Side-chain changes in a nanobody modelled against acylphosphatase

The starting design was a 125-residue nanobody (VHH) that sat against the β-strands of a eukaryotic acylphosphatase, mainly through its CDR3 loop. Every structure and binding outcome here was computed, not measured. Numbering is sequential along each chain rather than by an antibody scheme.

Target: MAARKALMSVDYEVFGRVQGVFFRKYTWKKALELKLVGWVKNTKKNTVVGQVQGEKSNVERMKEWLTRTGSPSSRIERCVFSNEINIPTLNFKSFEIVRK

Starting design: EVQLLESGGGLVQPGGSLRLSCAASGRTFSTYNMGWFRQAPGKGREFVATINVNGNSTYYGDSVKGRFTISRDNSKNTAYLQMNSLRAEDTAVYYCAAVSPRFGFTALPSAYEYWGQGTQVTVSS

The two are predicted to dock like this:
């Protein structure tokens, strides 16, 4: 059996033109591609927030995507990461788009 | 639907301790994860700590890890923040907040649905 890789959790908030541009849908697609779990939500202050959990290398790739890429029609001005910690087990079974 | 009221703030010397309380009224306290945030003048709200509905999982911001302890007593509808080894940089208004467990543990103020009015903590010699 291969050794287990470190699991990481990170919260994020993305600023810019990130609502009304399918940002949550593309975040969900990218999370699935990188085998990450967690959630993503629009806020009333026009940001996108969420949490991703998974293998450290894939979480780092997700952080890069959230900072530099986003959805095709988005324009990311700033992305803030917080609560970046190692975790023993995943806290979610899937990645969810939170619509409320 | 949930009203939160912080208490226990005040003036304390560096190295001292304070215990903050967050009394909940309204809907069922035991169905929410609880968090503490703080805001110093001119800064945004900084994550301090969070605790799950059962009280058996906690997470802390890096600046308070090892010094602060979050707890809860669901029978009293109250969350607590024990603050030890206080420093001048801990001076802030401290807020308690409630969030649906569907968001797991989160340090994002934007995820928290209900907020208290805050209690001032001042650490000064």
């Amino acid at each position: 059996m291969a050794a287990r890789k470190a699991l990481m959790s990170v919260d994020y908030e993305v600023f810019g033109r990130v609502q009304g541009v399918f940002f949550r849908k593309y975040t969900w697609k990218k999370a699935l591609e990188l085998k990450l779990v967690g959630w993503v939500k629009n806020t009333k202050k026009n940001t996108v927030v969420g949490q991703v959990q998974g293998e450290k290398s894939n979480v780092e790739r997700m952080k890069e995507w959230l900072t530099r890429t986003g959805s095709p029609s988005s324009r990311i001005e700033r992305c803030v990461f917080s609560n970046e910690i190692n975790i023993p087990t995943l806290n979610f079974k899937s990645f969810e788009i939170v619509r409320k | 639907e949930v009203q939160l009221l912080e208490s226990g703030g005040g003036l304390v010397q560096p190295g001292g301790s304070l215990r903050l309380s967050c009394a909940a009224s309204g809907r069922t306290f035991s169905t929410y994860n609880m968090g503490w945030f703080r805001q110093a003048p001119g800064k945004g709200r900084e994550f301090v700590a969070t605790i799950n509905v059962n009280g058996n999982s906690t997470y802390y911001g890096d600046s308070v890890k090892g010094r602060f302890t979050i707890s809860r007593d669901n029978s009293k509808n109250t969350a607590y923040l024990q603050m030890n080894s206080l420093r001048a940089e801990d001076t802030a208004v401290y807020y308690c907040a409630a969030v649906s467990p569907r968001f797991g543990f989160t340090a994002l103020p934007s995820a928290y649905e209900y907020w208290g009015q805050g209690t001032q903590v001042t650490v000064s010699s």

In CDR3, the backbones of Phe103, Phe105 and Ala107 hydrogen-bonded to target Trp39, Gln51 and Asp11, respectively. Binder Leu108 packed against target Asp11, Tyr12, Val49 and Gly50, while binder Arg102 formed a salt bridge with target Glu96. Each step altered the best design so far, called the parent.

In the F105Y and S110Y variant, predicted recognition of the target was poorer than in the parent. Binder Ser110 had rested on target Thr43 and hydrogen-bonded to Lys45. The variant could not be placed reliably, so the effects of a bulky ring there and an added hydroxyl at 105 remained unclear.

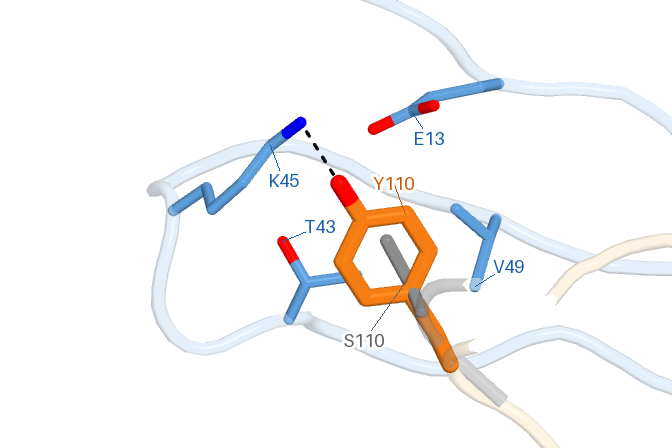
S110Y beside target Glu13, Thr43, Lys45 and Val49, with the old side chain gray, the new one orange and target residues blue. Dashes in these pictures mark polar contacts in a single prediction; only those that persist from model to model count as bonds in the text.

Following S100P and L108P, the complex showed greatly impaired predicted binding and no dependable pose. Binder Ser100 had made no consistent contact, whereas Leu108 had packed across the target's strands. Proline restricts the backbone and lacks an amide hydrogen, so either change may have distorted CDR3.

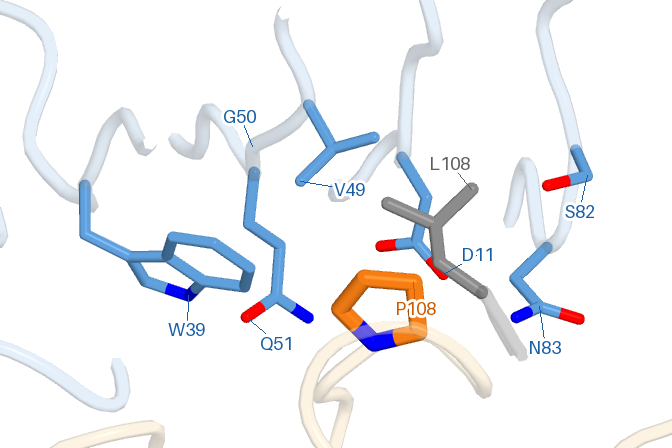
L108P with target Asp11, Val49, Gly50 and Gln51.

In this binder, Y59Q with T106V boosted predicted binding, and both were carried forward. In CDR2, Tyr59 had packed on target Ile85; Gln59 hydrogen-bonded to Asn83 instead. Val106 gave up threonine's hydrogen bond to target Asp11 and only grazed Asp11, Trp39 and Gln51. Packing on target Lys41 and Thr43 also lapsed, so the contacts did not readily explain the gain.

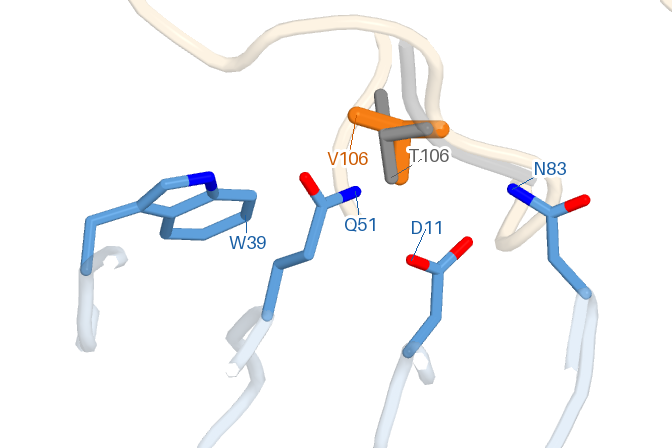
T106V with target Asp11, Trp39, Gln51 and Asn83.

In the F103V and L108G variant, modelled recognition was far poorer, and no convincing complex emerged. Binder Phe103 had covered target Trp39 and Val98, and Leu108 had lain on Asp11, Tyr12 and Val49. Shortening both probably removed too much nonpolar contact.

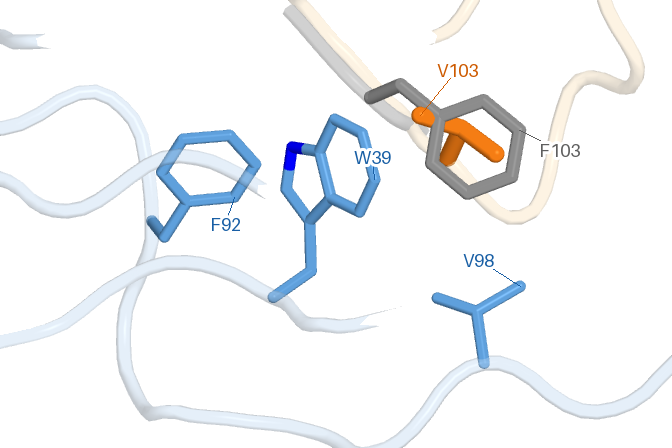
F103V with target Trp39, Phe92 and Val98.

Following F103L and L108I, predicted binding improved, giving a new parent. Binder Leu103 kept the backbone bond to target Trp39 and the packing on Trp39 and Val98, suggesting that an aromatic ring was unnecessary. Ile108 stayed on target Asp11 and Tyr12 but exchanged Val49 for Glu13. Both positions remained hydrophobic, and neither change could be credited alone.

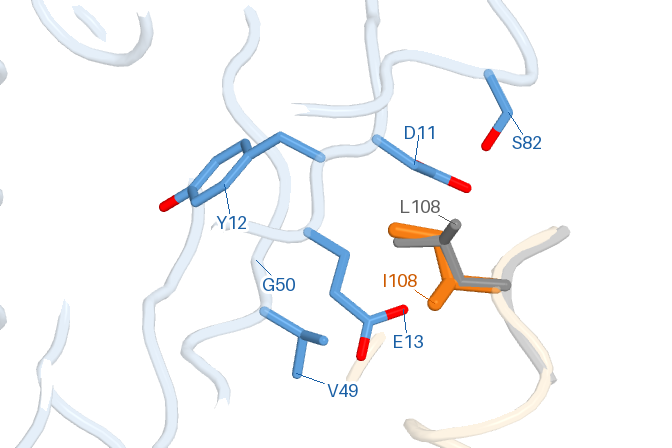
L108I with target Asp11, Tyr12, Glu13 and Val49.

Together, A107Y and I108N sharply reduced predicted binding, leaving the pose uncertain. Binder Ala107 had fitted against target Asn83 with its backbone bonded to Asp11. Tyrosine may have been too large there, and asparagine too polar to replace the packing of Ile108.

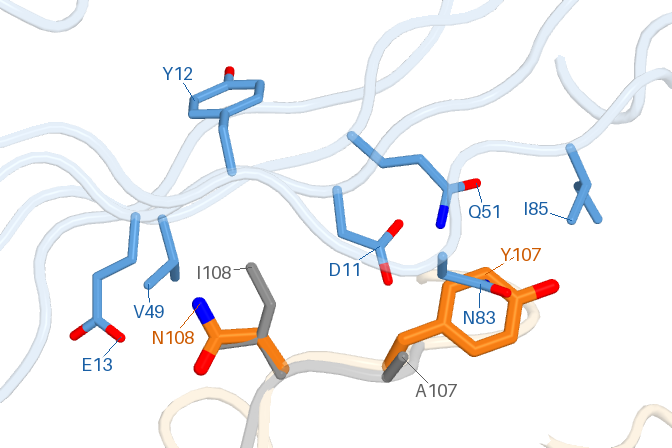
A107Y and I108N overlaid on the parent's pose, near target Asp11, Tyr12 and Asn83.

In the F105K and A107S variant, computed recognition fell far below the parent's. Binder residues 105 and 107 had made backbone bonds to target Gln51 and Asp11, but the variant had no reliable placement. Lysine's charge, costly to shield from water, seemed a greater disturbance than serine's small hydroxyl.

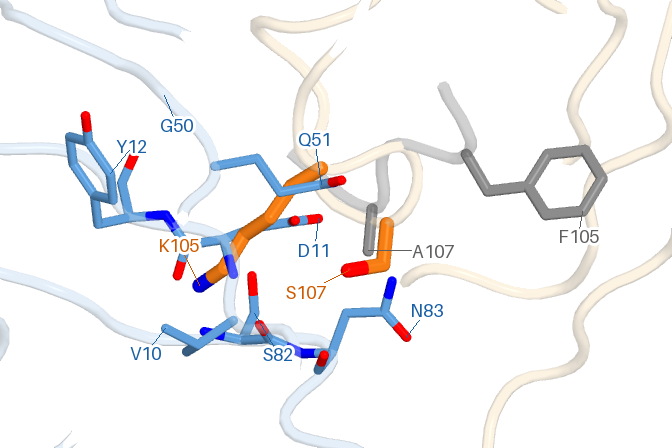
F105K and A107S overlaid on the parent's pose, near target Asp11, Gln51 and Asn83.

Following L103Y and I108G, modelled binding was severely impaired, with no credible pose. Tyrosine introduced a hydroxyl-bearing ring where binder Leu103 had met target Trp39 and Val98. Glycine removed the side chain that had covered target Asp11, Tyr12 and Glu13, plausibly the larger loss.

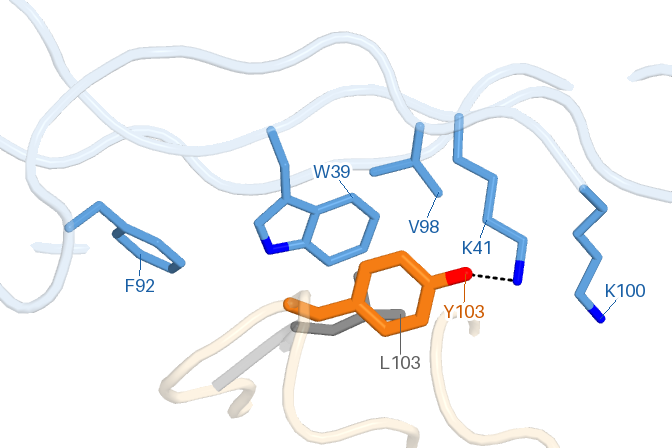
L103Y with target Trp39, Lys41 and Val98.

In this binder, G104R with V106I greatly reduced predicted binding. Binder Gly104 had only brushed target Phe92, whereas Arg104 packed on Asn91 and Phe92. Val106 by now rested on target Trp39, and Ile106 added Asp11. These extra contacts did not explain the loss; the loop may have needed glycine's backbone freedom.

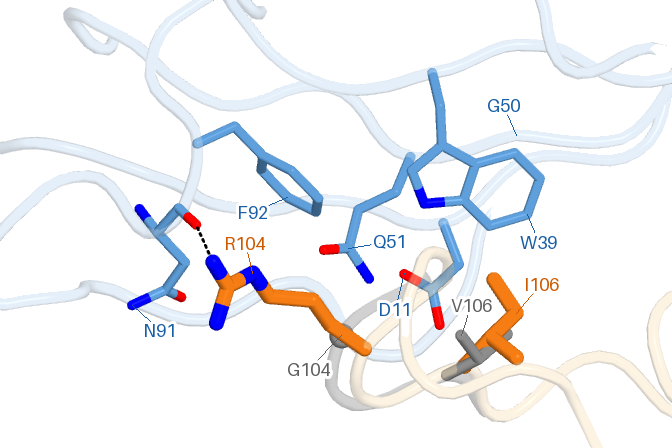
G104R and V106I with target Asp11, Trp39, Asn91 and Phe92.

In the F105L and S110L variant, predicted recognition improved, and both changes were kept. Binder Leu105 preserved the backbone bond to target Gln51. Ser110 had been touching target Thr43 and hydrogen-bonding to Glu13; Leu110 packed on Thr43 and Lys45, whose methyl and methylene groups could suit a nonpolar partner. Binder Ile108 also shifted from target Glu13 to Val49.

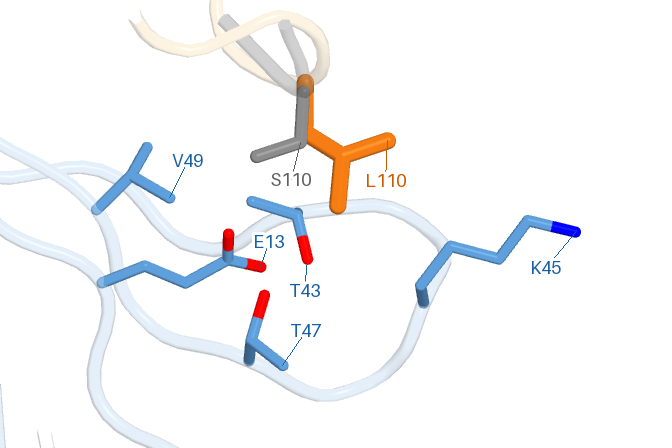
S110L with target Glu13, Thr43, Lys45 and Val49.

Following G104E and L110F, predicted binding dropped steeply, and the binder could not be positioned with confidence. Glutamate put a charge near target Phe92 and again removed the glycine. Phenylalanine may also have fitted target Thr43 and Lys45 less well than leucine had.

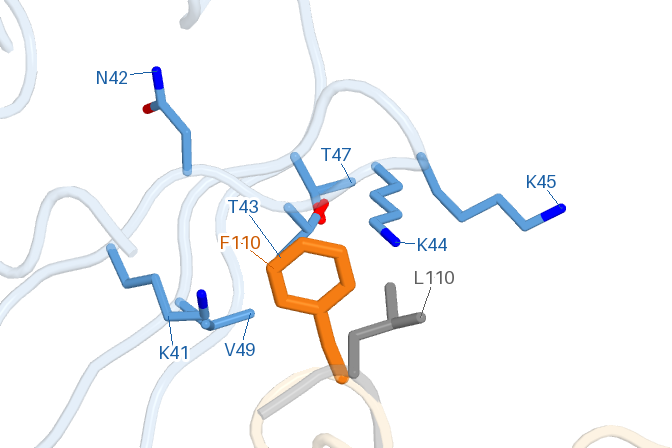
L110F overlaid on the parent's pose, near target Thr43, Lys45 and Val49.

Combining I108G with L110S reduced modelled binding. Binder Gly108 made a backbone bond to target Asp11, and Ser110 hydrogen-bonded to Glu13 and Lys45. These bonds apparently did not compensate for the packing lost on target Asp11, Tyr12, Val49, Thr43 and Lys45.

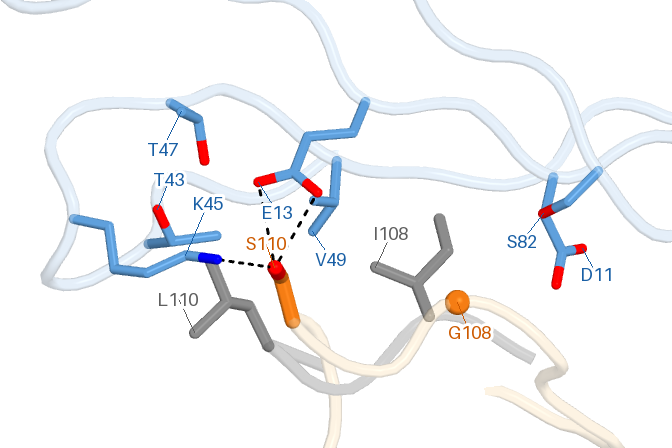
I108G and L110S with target Asp11, Glu13, Lys45 and Val49.

In the L103K and L110D variant, predicted recognition was much poorer. Binder Lys103 held on to target Trp39 and bonded to the Lys100 backbone, but lost Val98 and approached the positive Lys41. Binder Asp110 kept its packing and formed a salt bridge with target Lys45, but lay near the negative Glu13. Repulsion may have outweighed the gains, which included new contacts from binder Leu105 and Ala111.

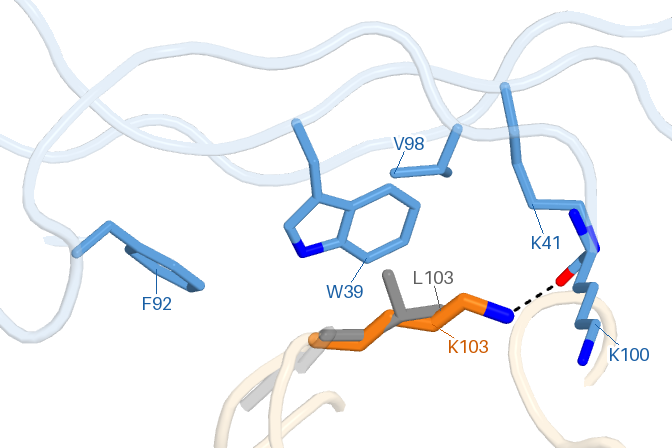
L103K with target Trp39, Lys41, Val98 and Lys100.

Following A107S alone, predicted binding improved, and this variant became the parent. Binder Ser107 retained alanine's backbone bond to target Asp11 and its packing on Asn83, while adding hydrogen bonds to Asp11 and Ser82. A small hydroxyl evidently suited this polar site. The result also pointed to lysine as the liability in the earlier F105K and A107S pair, although the parents differed.

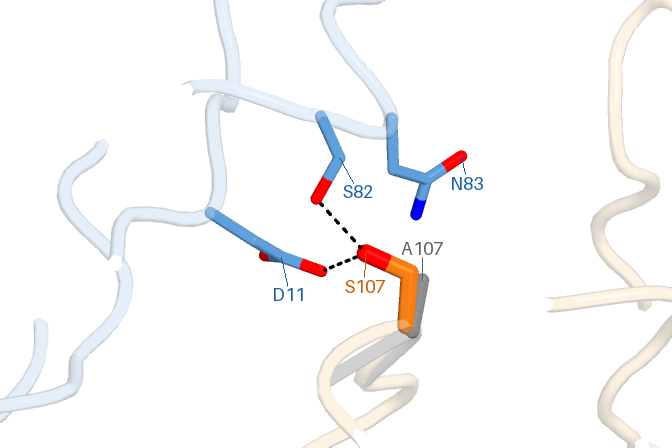
A107S with target Asp11, Ser82 and Asn83.

In this binder, S107K with I108N markedly reduced predicted binding, and the pose changed. Binder Lys107 lost all of serine's contacts and found no consistent partner, despite carrying a charge opposite to that of target Asp11. Binder Asn108 left target Asp11, Tyr12 and Val49 to pack on and hydrogen-bond to Gln51.

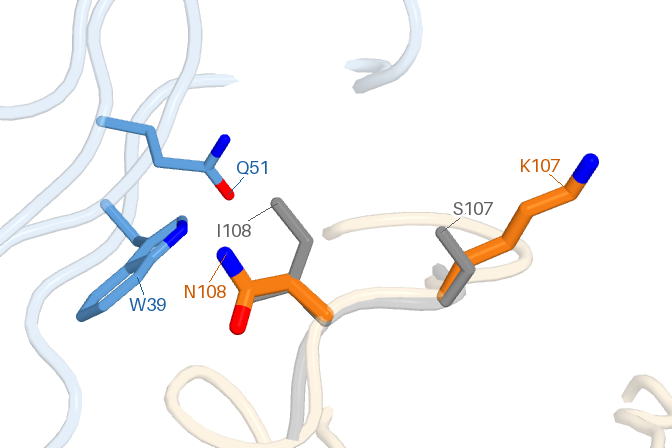
S107K and I108N near target Trp39 and Gln51, with the parent overlaid on the new pose.

In the A111E variant, computed recognition was far poorer, with no trustworthy pose. Binder Ala111 had made only glancing contact with target Trp39. This single change suggested that even a lightly touching position could lack room for a longer, charged side chain.

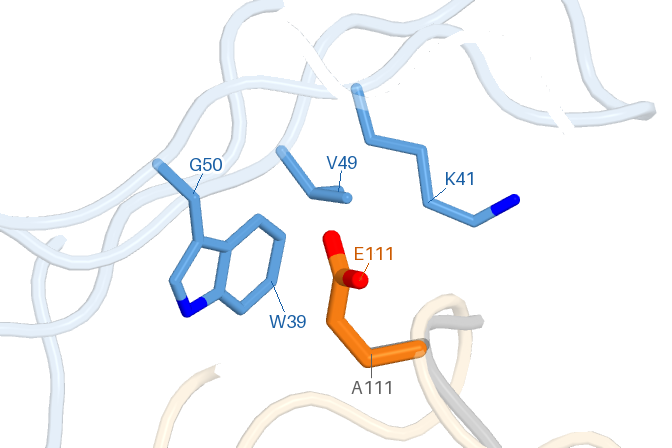
A111E overlaid on the parent's pose, near target Trp39, Lys41 and Val49.

Following V106S and S107G, predicted binding was heavily impaired. Binder Ser106 merely skimmed the target, losing valine's packing on Trp39. Gly107 kept the backbone bond to target Asp11 but lost the other bonds to Asp11 and Ser82 and the packing on Asn83. New packing of binder Ala111 on target Trp39 apparently could not offset this.

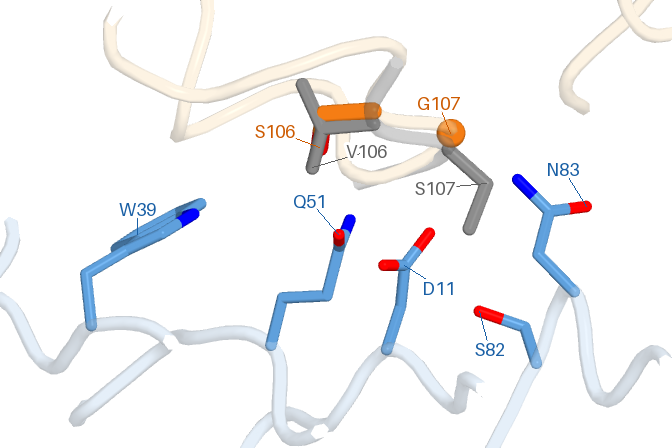
V106S and S107G with target Asp11, Trp39, Ser82 and Asn83.

The best design overall carried Y59Q, F103L, F105L, T106V, A107S, L108I and S110L. It had a confidently modelled interface and was predicted to bind far better than the starting design.

Final design: EVQLLESGGGLVQPGGSLRLSCAASGRTFSTYNMGWFRQAPGKGREFVATINVNGNSTQYGDSVKGRFTISRDNSKNTAYLQMNSLRAEDTAVYYCAAVSPRLGLVSIPLAYEYWGQGTQVTVSS

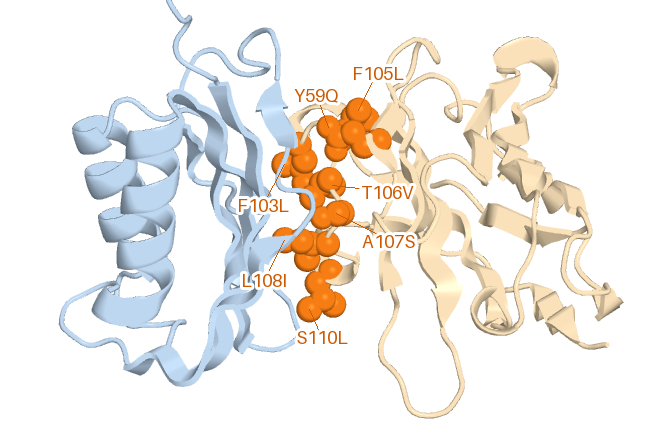
The final complex, with the target pale blue, the binder pale orange and side chains differing from the start as orange spheres.

The predictions favored a CDR3 that held backbone bonds to target Trp39, Gln51 and Asp11 and carried medium-sized aliphatic side chains. These were binder Leu103 on target Trp39 and Val98, Leu105 by Gln51, Val106 on Trp39, Ile108 on Asp11, Tyr12 and Val49, and Leu110 on Thr43 and Lys45. Polar groups were favored at binder 107, where serine reached target Asp11 and Ser82, and possibly at 59, where glutamine bonded to Asn83 and packed on Ile85.

The predictions disfavored new charges or prolines in CDR3, large residues at binder 104 and 107, aromatic rings at 110, and glycine or asparagine at 108. Most of these preferences came from paired changes and remained inferences; only the gain from A107S and the loss from A111E were isolated.